# Recognition of a helical nucleotidyltransferase surface by an antibody Fv

The antibody covered a helical surface on a nucleotidyltransferase from Thermococcus, where aromatic and aliphatic side chains lay among arginines and acidic residues.

Target sequence: MSRAKVRSFGFEELLGEILKEGLFWAALGRPSEVMPFLRGKLLSNGIGVEGGRREYLEYLLDDLERFYKRVSWSDEIDERHWKALRSFHRDIVSVISSERA

Starting antibody: VH: EVQLVQSGAEVKKPGSSVKVSCKASGYTFDSNYIHWVRQAPGQGLEWIGYIYIYSDITKYAQKFQGRVTLTSDKSTSTAYMELSSLRSEDTAVYYCARFDFSRLALDVWGQGTTVTVSS VL: DIQMTQSPSSLSASVGDRVTITCRASEHINNLLSWYQQKPGKVPKLLIYNANSLEEGVPSRFSGSGSGTDFTLTISSLQPEDVATYYCQHSKSPSLTFGQGTRLEIK

The two are predicted to dock like this:
Amino acid sequence: MSRAKVRSFGFEELLGEILKEGLFWAALGRPSEVMPFLRGKLLSNGIGVEGGRREYLEYLLDDLERFYKRVSWSDEIDERHWKALRSFHRDIVSVISSERA
Amino acid sequence: EVQLVQSGAEVKKPGSSVKVSCKASGYTFDSNYIHWVRQAPGQGLEWIGYIYIYSDITKYAQKFQGRVTLTSDKSTSTAYMELSSLRSEDTAVYYCARFDFSRLALDVWGQGTTVTVSS
Amino acid sequence: DIQMTQSPSSLSASVGDRVTITCRASEHINNLLSWYQQKPGKVPKLLIYNANSLEEGVPSRFSGSGSGTDFTLTISSLQPEDVATYYCQHSKSPSLTFGQGTRLEIK
Repeated sequence: MSRAKVRSFGFEELLGEILKEGLFWAALGRPSEVMPFLRGKLLSNGIGVEGGRREYLEYLLDDLERFYKRVSWSDEIDERHWKALRSFHRDIVSVISSERA
Repeated sequence: EVQLVQSGAEVKKPGSSVKVSCKASGYTFDSNYIHWVRQAPGQGLEWIGYIYIYSDITKYAQKFQGRVTLTSDKSTSTAYMELSSLRSEDTAVYYCARFDFSRLALDVWGQGTTVTVSS
Repeated sequence: DIQMTQSPSSLSASVGDRVTITCRASEHINNLLSWYQQKPGKVPKLLIYNANSLEEGVPSRFSGSGSGTDFTLTISSLQPEDVATYYCQHSKSPSLTFGQGTRLEIK
């Protein structure tokens, strides 16, 4: 397996774990702390995008922040929240992967 | 095959509201950003807004703020656009379209819903 | 908001002609520009994304070029089925803006 395939595989899985941790933080009623945590984790693990797609990734993360806020108003994490998080995961991967490809 | 199937044509009176549906089918994975675009007779394409289906996150064009509401039904993979206080200028074909994040473009379009506003 | 200005507004050309349609953005949008084709009575269809990438199934006579603020859609040899209105659209931000359209007809 090439280094490129290993890094690509690794970033998607790691991103998924970071997003899930953010979901649990949001569910604990700490939505304002989620995005600084998430951005710190993305940066420290080299997960990101350069060039013109960086601005679009930021817009997607703004929507993710609004989503985490709504989670914090919920009594529990349910299947709707998991489906939304998987969709954010896929969409963020798409933005990042298209830049690197 | 991915398809967006919209509800049928509507004839409305000024001052009333219309609710157009957009059902996704053929998805291998959920497509979450649905944009709404309209086209008045003989005119160009005008962006209305978007909804992220499962999260219900929305954004509206300034022109439509206060009159448009985008919603979704998660159990049926259906997005809805409701436009209130209808005027004759709202006569148009209303499209829903999927936003693809790898292309950053609207790659799948619904067939359109004709909304006619007349007395 | 980013404004998109298309030129010309309408165009008549003969089968076999080279056709050029331009689109100008009010600010720098990198290569984040798409072209759509809307045939009479049909829904819009994605032709080109990222300024110059052809969507699958689009004939090779279509090409896109440009970056920054000035973009061009070219049909190298016009065919009868290319009668349509063509729209550009920026993807620099989620608040999408379309050009006003270019109506293409056969003489």

All structures and binding outcomes described here came from computation, not measurement. Numbering runs sequentially along each chain. Antibody residues are marked heavy or light, and residues without either label belong to the target.

At the start, heavy CDR-H2 lay against F67, A84, S87 and F88, while CDR-H3 reached R53, Y56 and L60. The light chain covered G52, E55, Y56 and Y59. Each variant was made from the best design so far.

## Heavy Y52R and light N30S

Heavy Y52 rested against S87 and F88, hydrogen bonding to their backbone and to D91, while light N30 grazed G52. In our computational screen, heavy Y52R with light N30S was predicted to leave binding about unchanged, so the starting design was retained.

The arginine hydrogen bonded to S87, lay against F88 and formed a salt bridge with D91, and the serine still grazed G52. The new charge pair may have offset contacts lost elsewhere, between heavy N32 and S87 and between heavy F101 and R53.

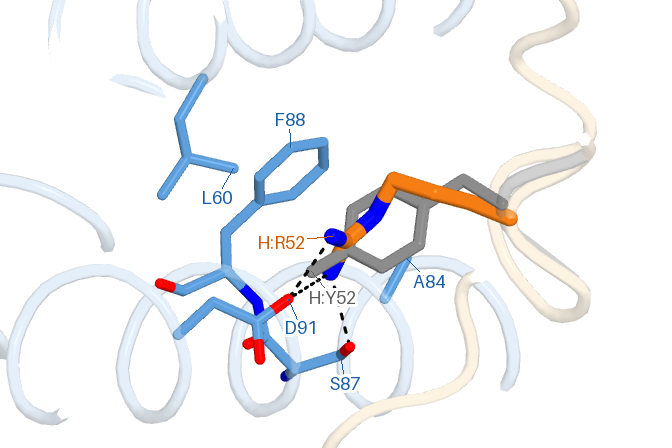
Heavy Y52R near S87, F88 and D91, with the old side chain gray, the new one orange and target residues blue. In every panel, a dashed line is a polar contact in that particular model; the text counts only contacts that most of the models share.

## Heavy S31L and heavy S102V

Consider heavy S31L, at a position without steady target contact, and heavy S102V, where the backbone hydrogen bonded to R53. Relative to the best design so far, predicted affinity was lowered, and the pair was discarded.

No reliable bound arrangement emerged. A branched valine might have strained CDR-H3, but the contacts could not settle the cause.

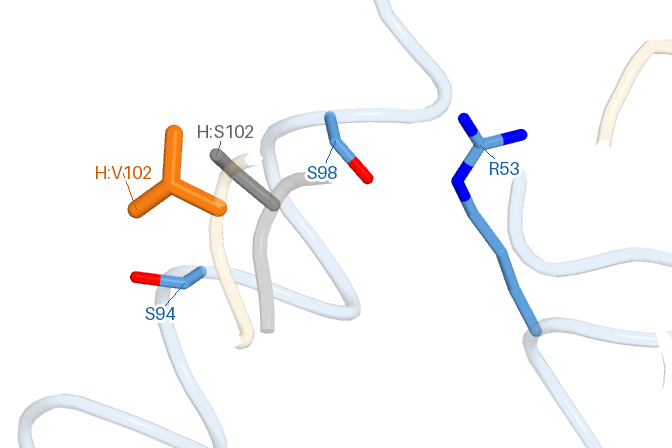
Heavy S102V beside target R53, S94 and S98.

## Heavy S102D and light L96I

Heavy S102D altered the same serine whose backbone bonded to R53, while light L96I replaced a residue with no persistent target contact. Once both were introduced, the antibody became a much weaker binder in the prediction, and neither was kept.

Its placement was uncertain. Aspartate near an arginine can look attractive, but a charge is costly to desolvate unless well paired. The light chain mutation may also have contributed.

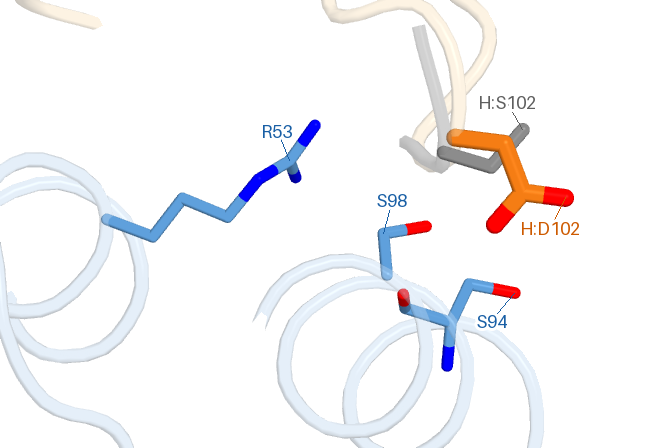
Heavy S102D, laid onto the earlier design's pose, with target R53, S94 and S98.

## Light L32I and light K92R

Light L32 sat against G52, and light K92 formed a salt bridge with E55. Under light L32I and K92R, modelled binding was impaired, and the variant was set aside.

The new contacts could not be assigned with confidence. Both mutations conserved chemical character, so altered shape or reach was a plausible cause.

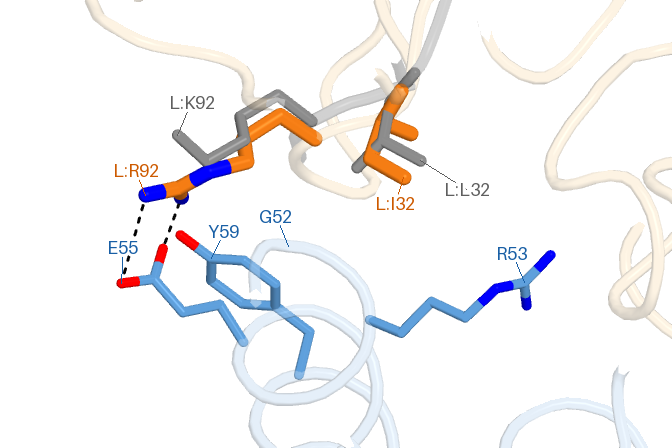
Light K92R and L32I with target G52, R53, E55 and Y59.

## Heavy Y54W and heavy I57M

In CDR-H2, heavy Y54 lay on K83 and A84, and heavy I57 fitted against D63, R66 and F67. Heavy Y54W and I57M were tried together; binding dropped, according to the model, and both were rejected.

The complex was too uncertain to interpret. A larger ring or a more flexible aliphatic chain might each have fitted the helices less well.

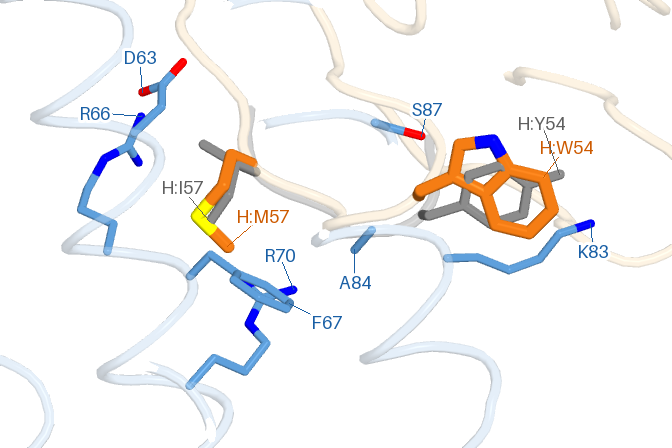
Heavy I57M and Y54W with target D63, R66, F67, K83 and A84.

## Heavy D30N and heavy Y52W

The backbone of heavy D30 hydrogen bonded to R90, and heavy Y52 engaged S87, F88 and D91. The screen predicted that heavy D30N with Y52W would weaken binding greatly, leaving the starting design in place.

No dependable pose was found. Tryptophan is bulkier than tyrosine and lacks its hydroxyl, so it may have disrupted the local hydrogen bonds, although its effect was not isolated.

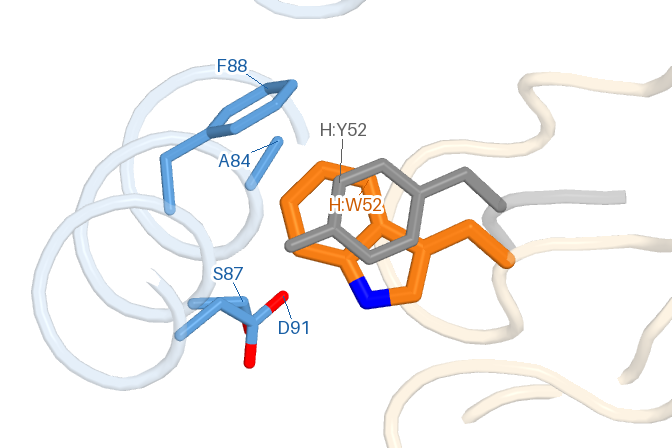
Heavy Y52W beside target A84, S87, F88 and D91.

## Heavy F101L and light L32I

Consider heavy F101L, replacing a ring that touched Y56, L60, D91 and V95, together with light L32I, replacing the leucine against G52. Predicted affinity was neither appreciably raised nor lowered, and the pair was not adopted.

Heavy L101 lost L60 but kept the other contacts, including a backbone hydrogen bond to R53. Light I32 still met G52, and heavy Y52 gained packing against D91. An aromatic ring thus seemed dispensable at heavy 101, and light K92R became the likelier cause of the earlier loss involving light L32I.

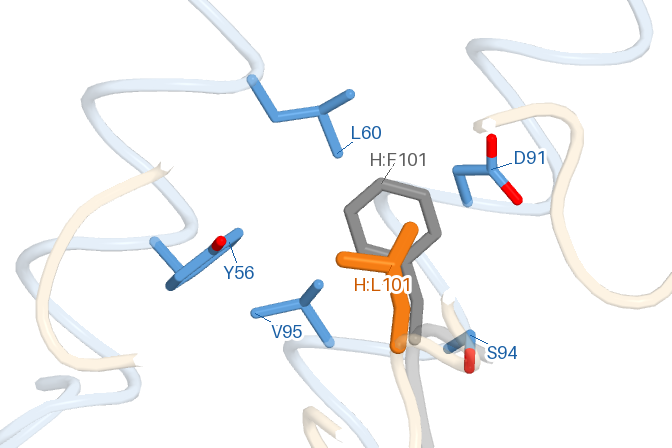
Heavy F101L among target Y56, L60, D91 and V95.

## Heavy I57T and heavy R103M

Heavy I57 nestled against D63, R66 and F67, whereas heavy R103 only brushed R53. With heavy I57T and R103M introduced, the antibody was expected to bind far more weakly, and the variant was dropped.

The bound geometry remained unresolved. A smaller, polar threonine probably covered F67 less well, though removing the CDR-H3 arginine could also have mattered.

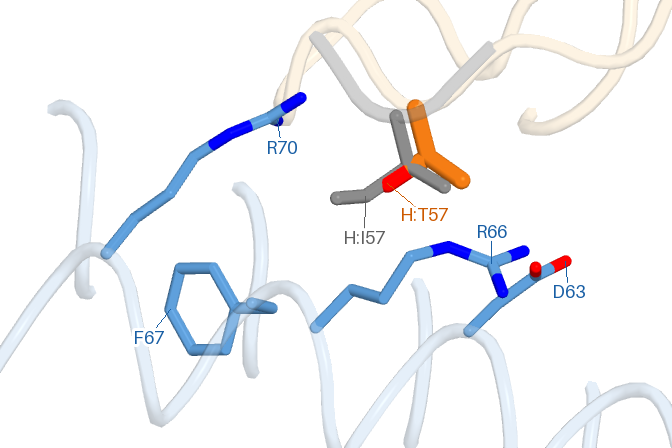
Heavy I57T beside target D63, R66, F67 and R70.

## Heavy F29V and heavy T58G

Heavy F29 had no stable target contact, and heavy T58 hydrogen bonded to R66 through its backbone. Computed binding under heavy F29V and T58G was essentially preserved, and the best design so far did not change.

The valine likewise made no steady contact, and the glycine kept the bond to R66. That interaction apparently needed no side chain.

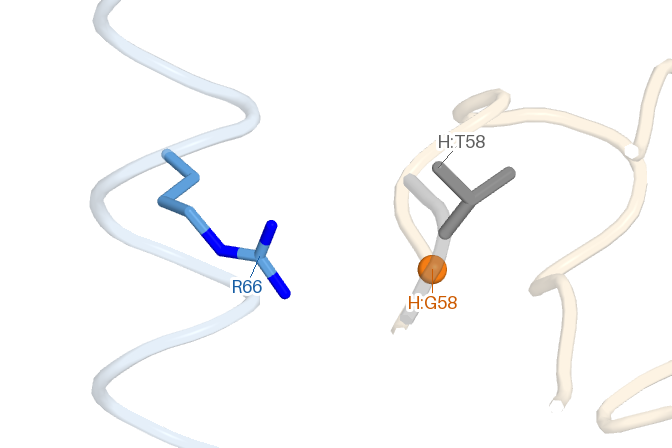
Heavy T58G beside target R66.

## Heavy S31L and heavy F101M

Heavy S31 lacked a steady partner, while heavy F101 touched Y56, L60, D91 and V95 and bonded to R53 through its backbone. Heavy S31L and F101M were tried; predicted binding rose sharply, and both were carried forward.

Methionine kept all of the phenylalanine's contacts, including the one with L60 that leucine had lost. Heavy L31 lightly touched S87 and R90, and heavy Y52 gained packing against D91. Heavy N32, however, released S87, and heavy S55 lost its backbone bond to R70. A long, flexible methionine may have suited this hydrophobic patch better than a rigid ring, but neither mutation could be credited alone.

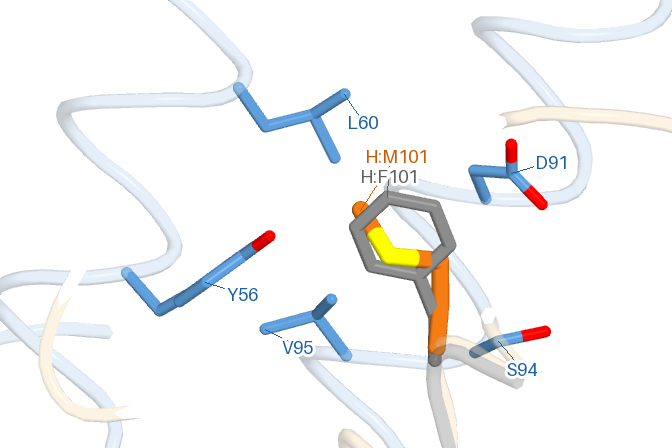
Heavy F101M among target Y56, L60, D91 and V95.

## Heavy Y52R and light S93H

In the updated design, heavy Y52 packed and hydrogen bonded with S87, F88 and D91, and light S93 rested on Y59. In our screen, heavy Y52R with light S93H was predicted to weaken binding, and the pair was not retained.

Arginine again paired with D91 and contacted S87 and F88, while histidine still met Y59. The contacts offered no clear explanation. Since heavy Y52R had been tolerated before, either the histidine or the changed background may have been responsible.

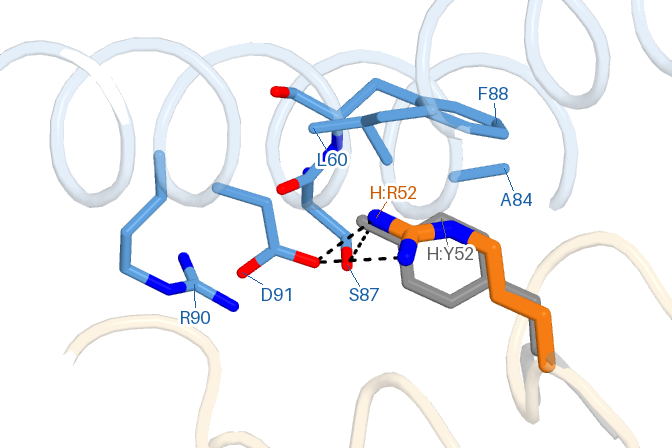
Heavy Y52R near target S87, F88, R90 and D91.

## Heavy T58Y and light S93I

Consider heavy T58Y, at the backbone bond to R66, and light S93I, at the contact with Y59. Against the best design so far, computed affinity was greatly lowered, and both were discarded.

Both contacts survived, and light N30 gained one with G51, so the contacts did not explain the loss. Light 93 had now been enlarged in two unfavorable variants, hinting that a small residue suited Y59, though the added tyrosine could not be excluded.

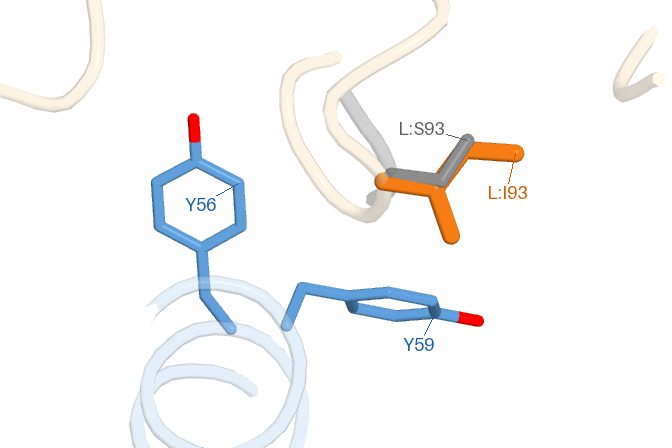
Light S93I beside target Y56 and Y59.

## Heavy Y50F and heavy S55R

Heavy Y50 hydrogen bonded to D63, and heavy S55 was tucked against F67 and F88. Once heavy Y50F and S55R were made, the modelled antibody became a far weaker binder, and neither was kept.

No trustworthy pose resulted. Phenylalanine lacked the hydroxyl needed to bond to D63, and arginine brought bulk and charge to an aromatic patch. Either could have been costly.

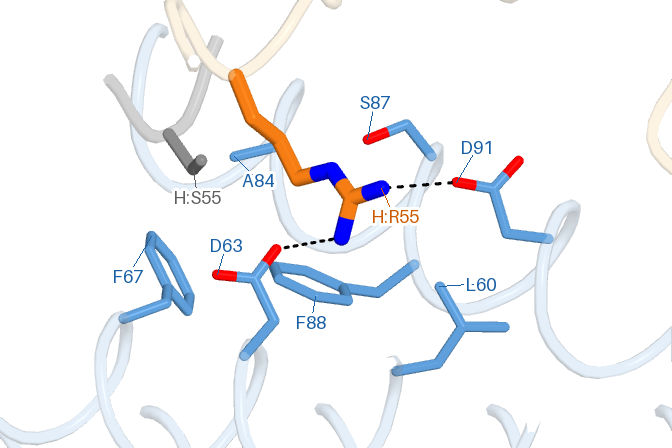
Heavy S55R near target D63, F67 and F88.

## Heavy D30Y and heavy I57M

Heavy D30 now lay against R90 in a salt bridge, and heavy I57 still touched D63, R66 and F67. Under heavy D30Y and I57M, predicted binding was severely impaired, and the variant was rejected.

The new interface could not be placed reliably. Losing the charge that paired with R90 may have compounded a poorer fit at heavy 57.

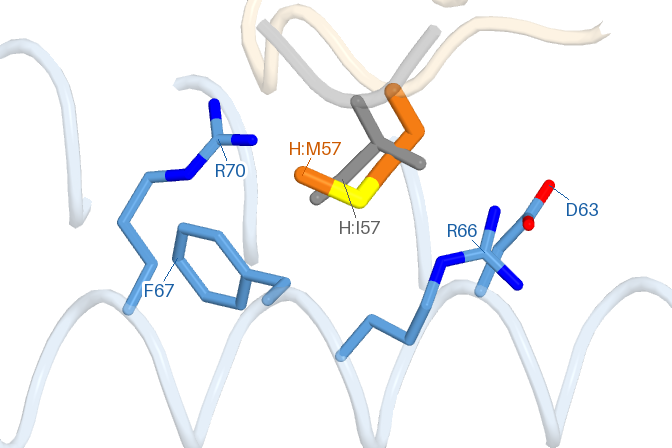
Heavy I57M beside target D63, R66, F67 and R70.

## Heavy F99L and light N30Y

Heavy F99 leaned on Y56, and light N30 now sat against G52. Heavy F99L and light N30Y were tried; binding rose in the model, and both were adopted.

The tyrosine covered G51 as well as G52, while the leucine only skimmed Y56. Heavy Y54 gained packing against R80, whereas heavy D30 lost its packing with R90 and heavy M101 with V95. Glycines leave a helix backbone exposed for a flat ring to cover, which may have outweighed the reduced contact with Y56, although the mutations were not separated.

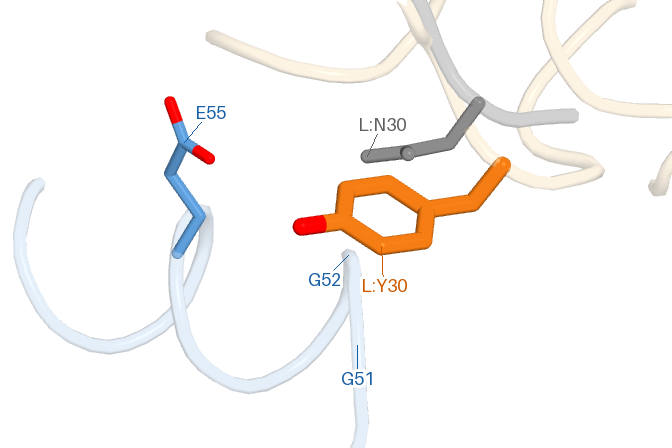
Light N30Y beside target G51, G52 and E55.

## What the target favored

The best design overall carried heavy S31L, F99L and F101M with light N30Y. It was predicted to bind far better than the start, with a confidently modelled interface.

Final antibody: VH: EVQLVQSGAEVKKPGSSVKVSCKASGYTFDLNYIHWVRQAPGQGLEWIGYIYIYSDITKYAQKFQGRVTLTSDKSTSTAYMELSSLRSEDTAVYYCARLDMSRLALDVWGQGTTVTVSS VL: DIQMTQSPSSLSASVGDRVTITCRASEHIYNLLSWYQQKPGKVPKLLIYNANSLEEGVPSRFSGSGSGTDFTLTISSLQPEDVATYYCQHSKSPSLTFGQGTRLEIK

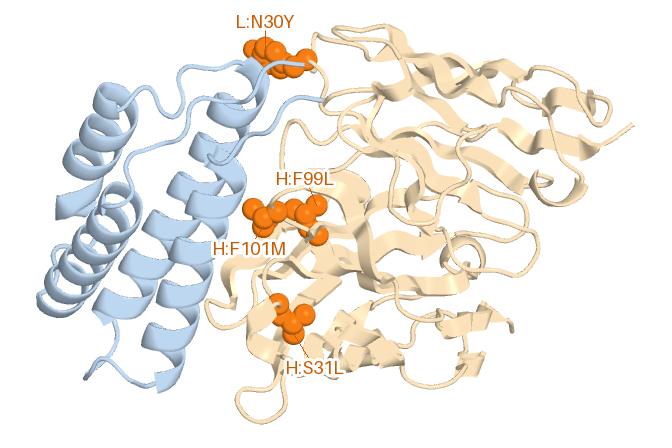
The final complex, with the target pale blue, the antibody pale orange and side chains that differ from the start as orange spheres.

The predictions favored a flexible hydrophobic side chain at heavy 101, against Y56 and L60, and an aromatic ring at light 30, over G51 and G52. Leucines at heavy 31 and 99 accompanied those gains, and because all mutations came in pairs, individual preferences remained inferences.

Tyrosines supplied hydrogen bonds to the target's aspartates, heavy 33 and 50 to D63 and heavy 52 to D91. The favored designs also kept heavy Y54 against K83 and A84, heavy I57 against F67, and light K92 paired with E55. Small serines remained at heavy 55, heavy 102 and light 93, while heavy 58 contributed through its backbone.

The predictions argued against adding bulk or charge at those serines, placing tryptophan at heavy 52 or 54, or replacing heavy D30 or I57. They favored refining hydrophobic packing in the surrounding loops while leaving CDR-H2 intact.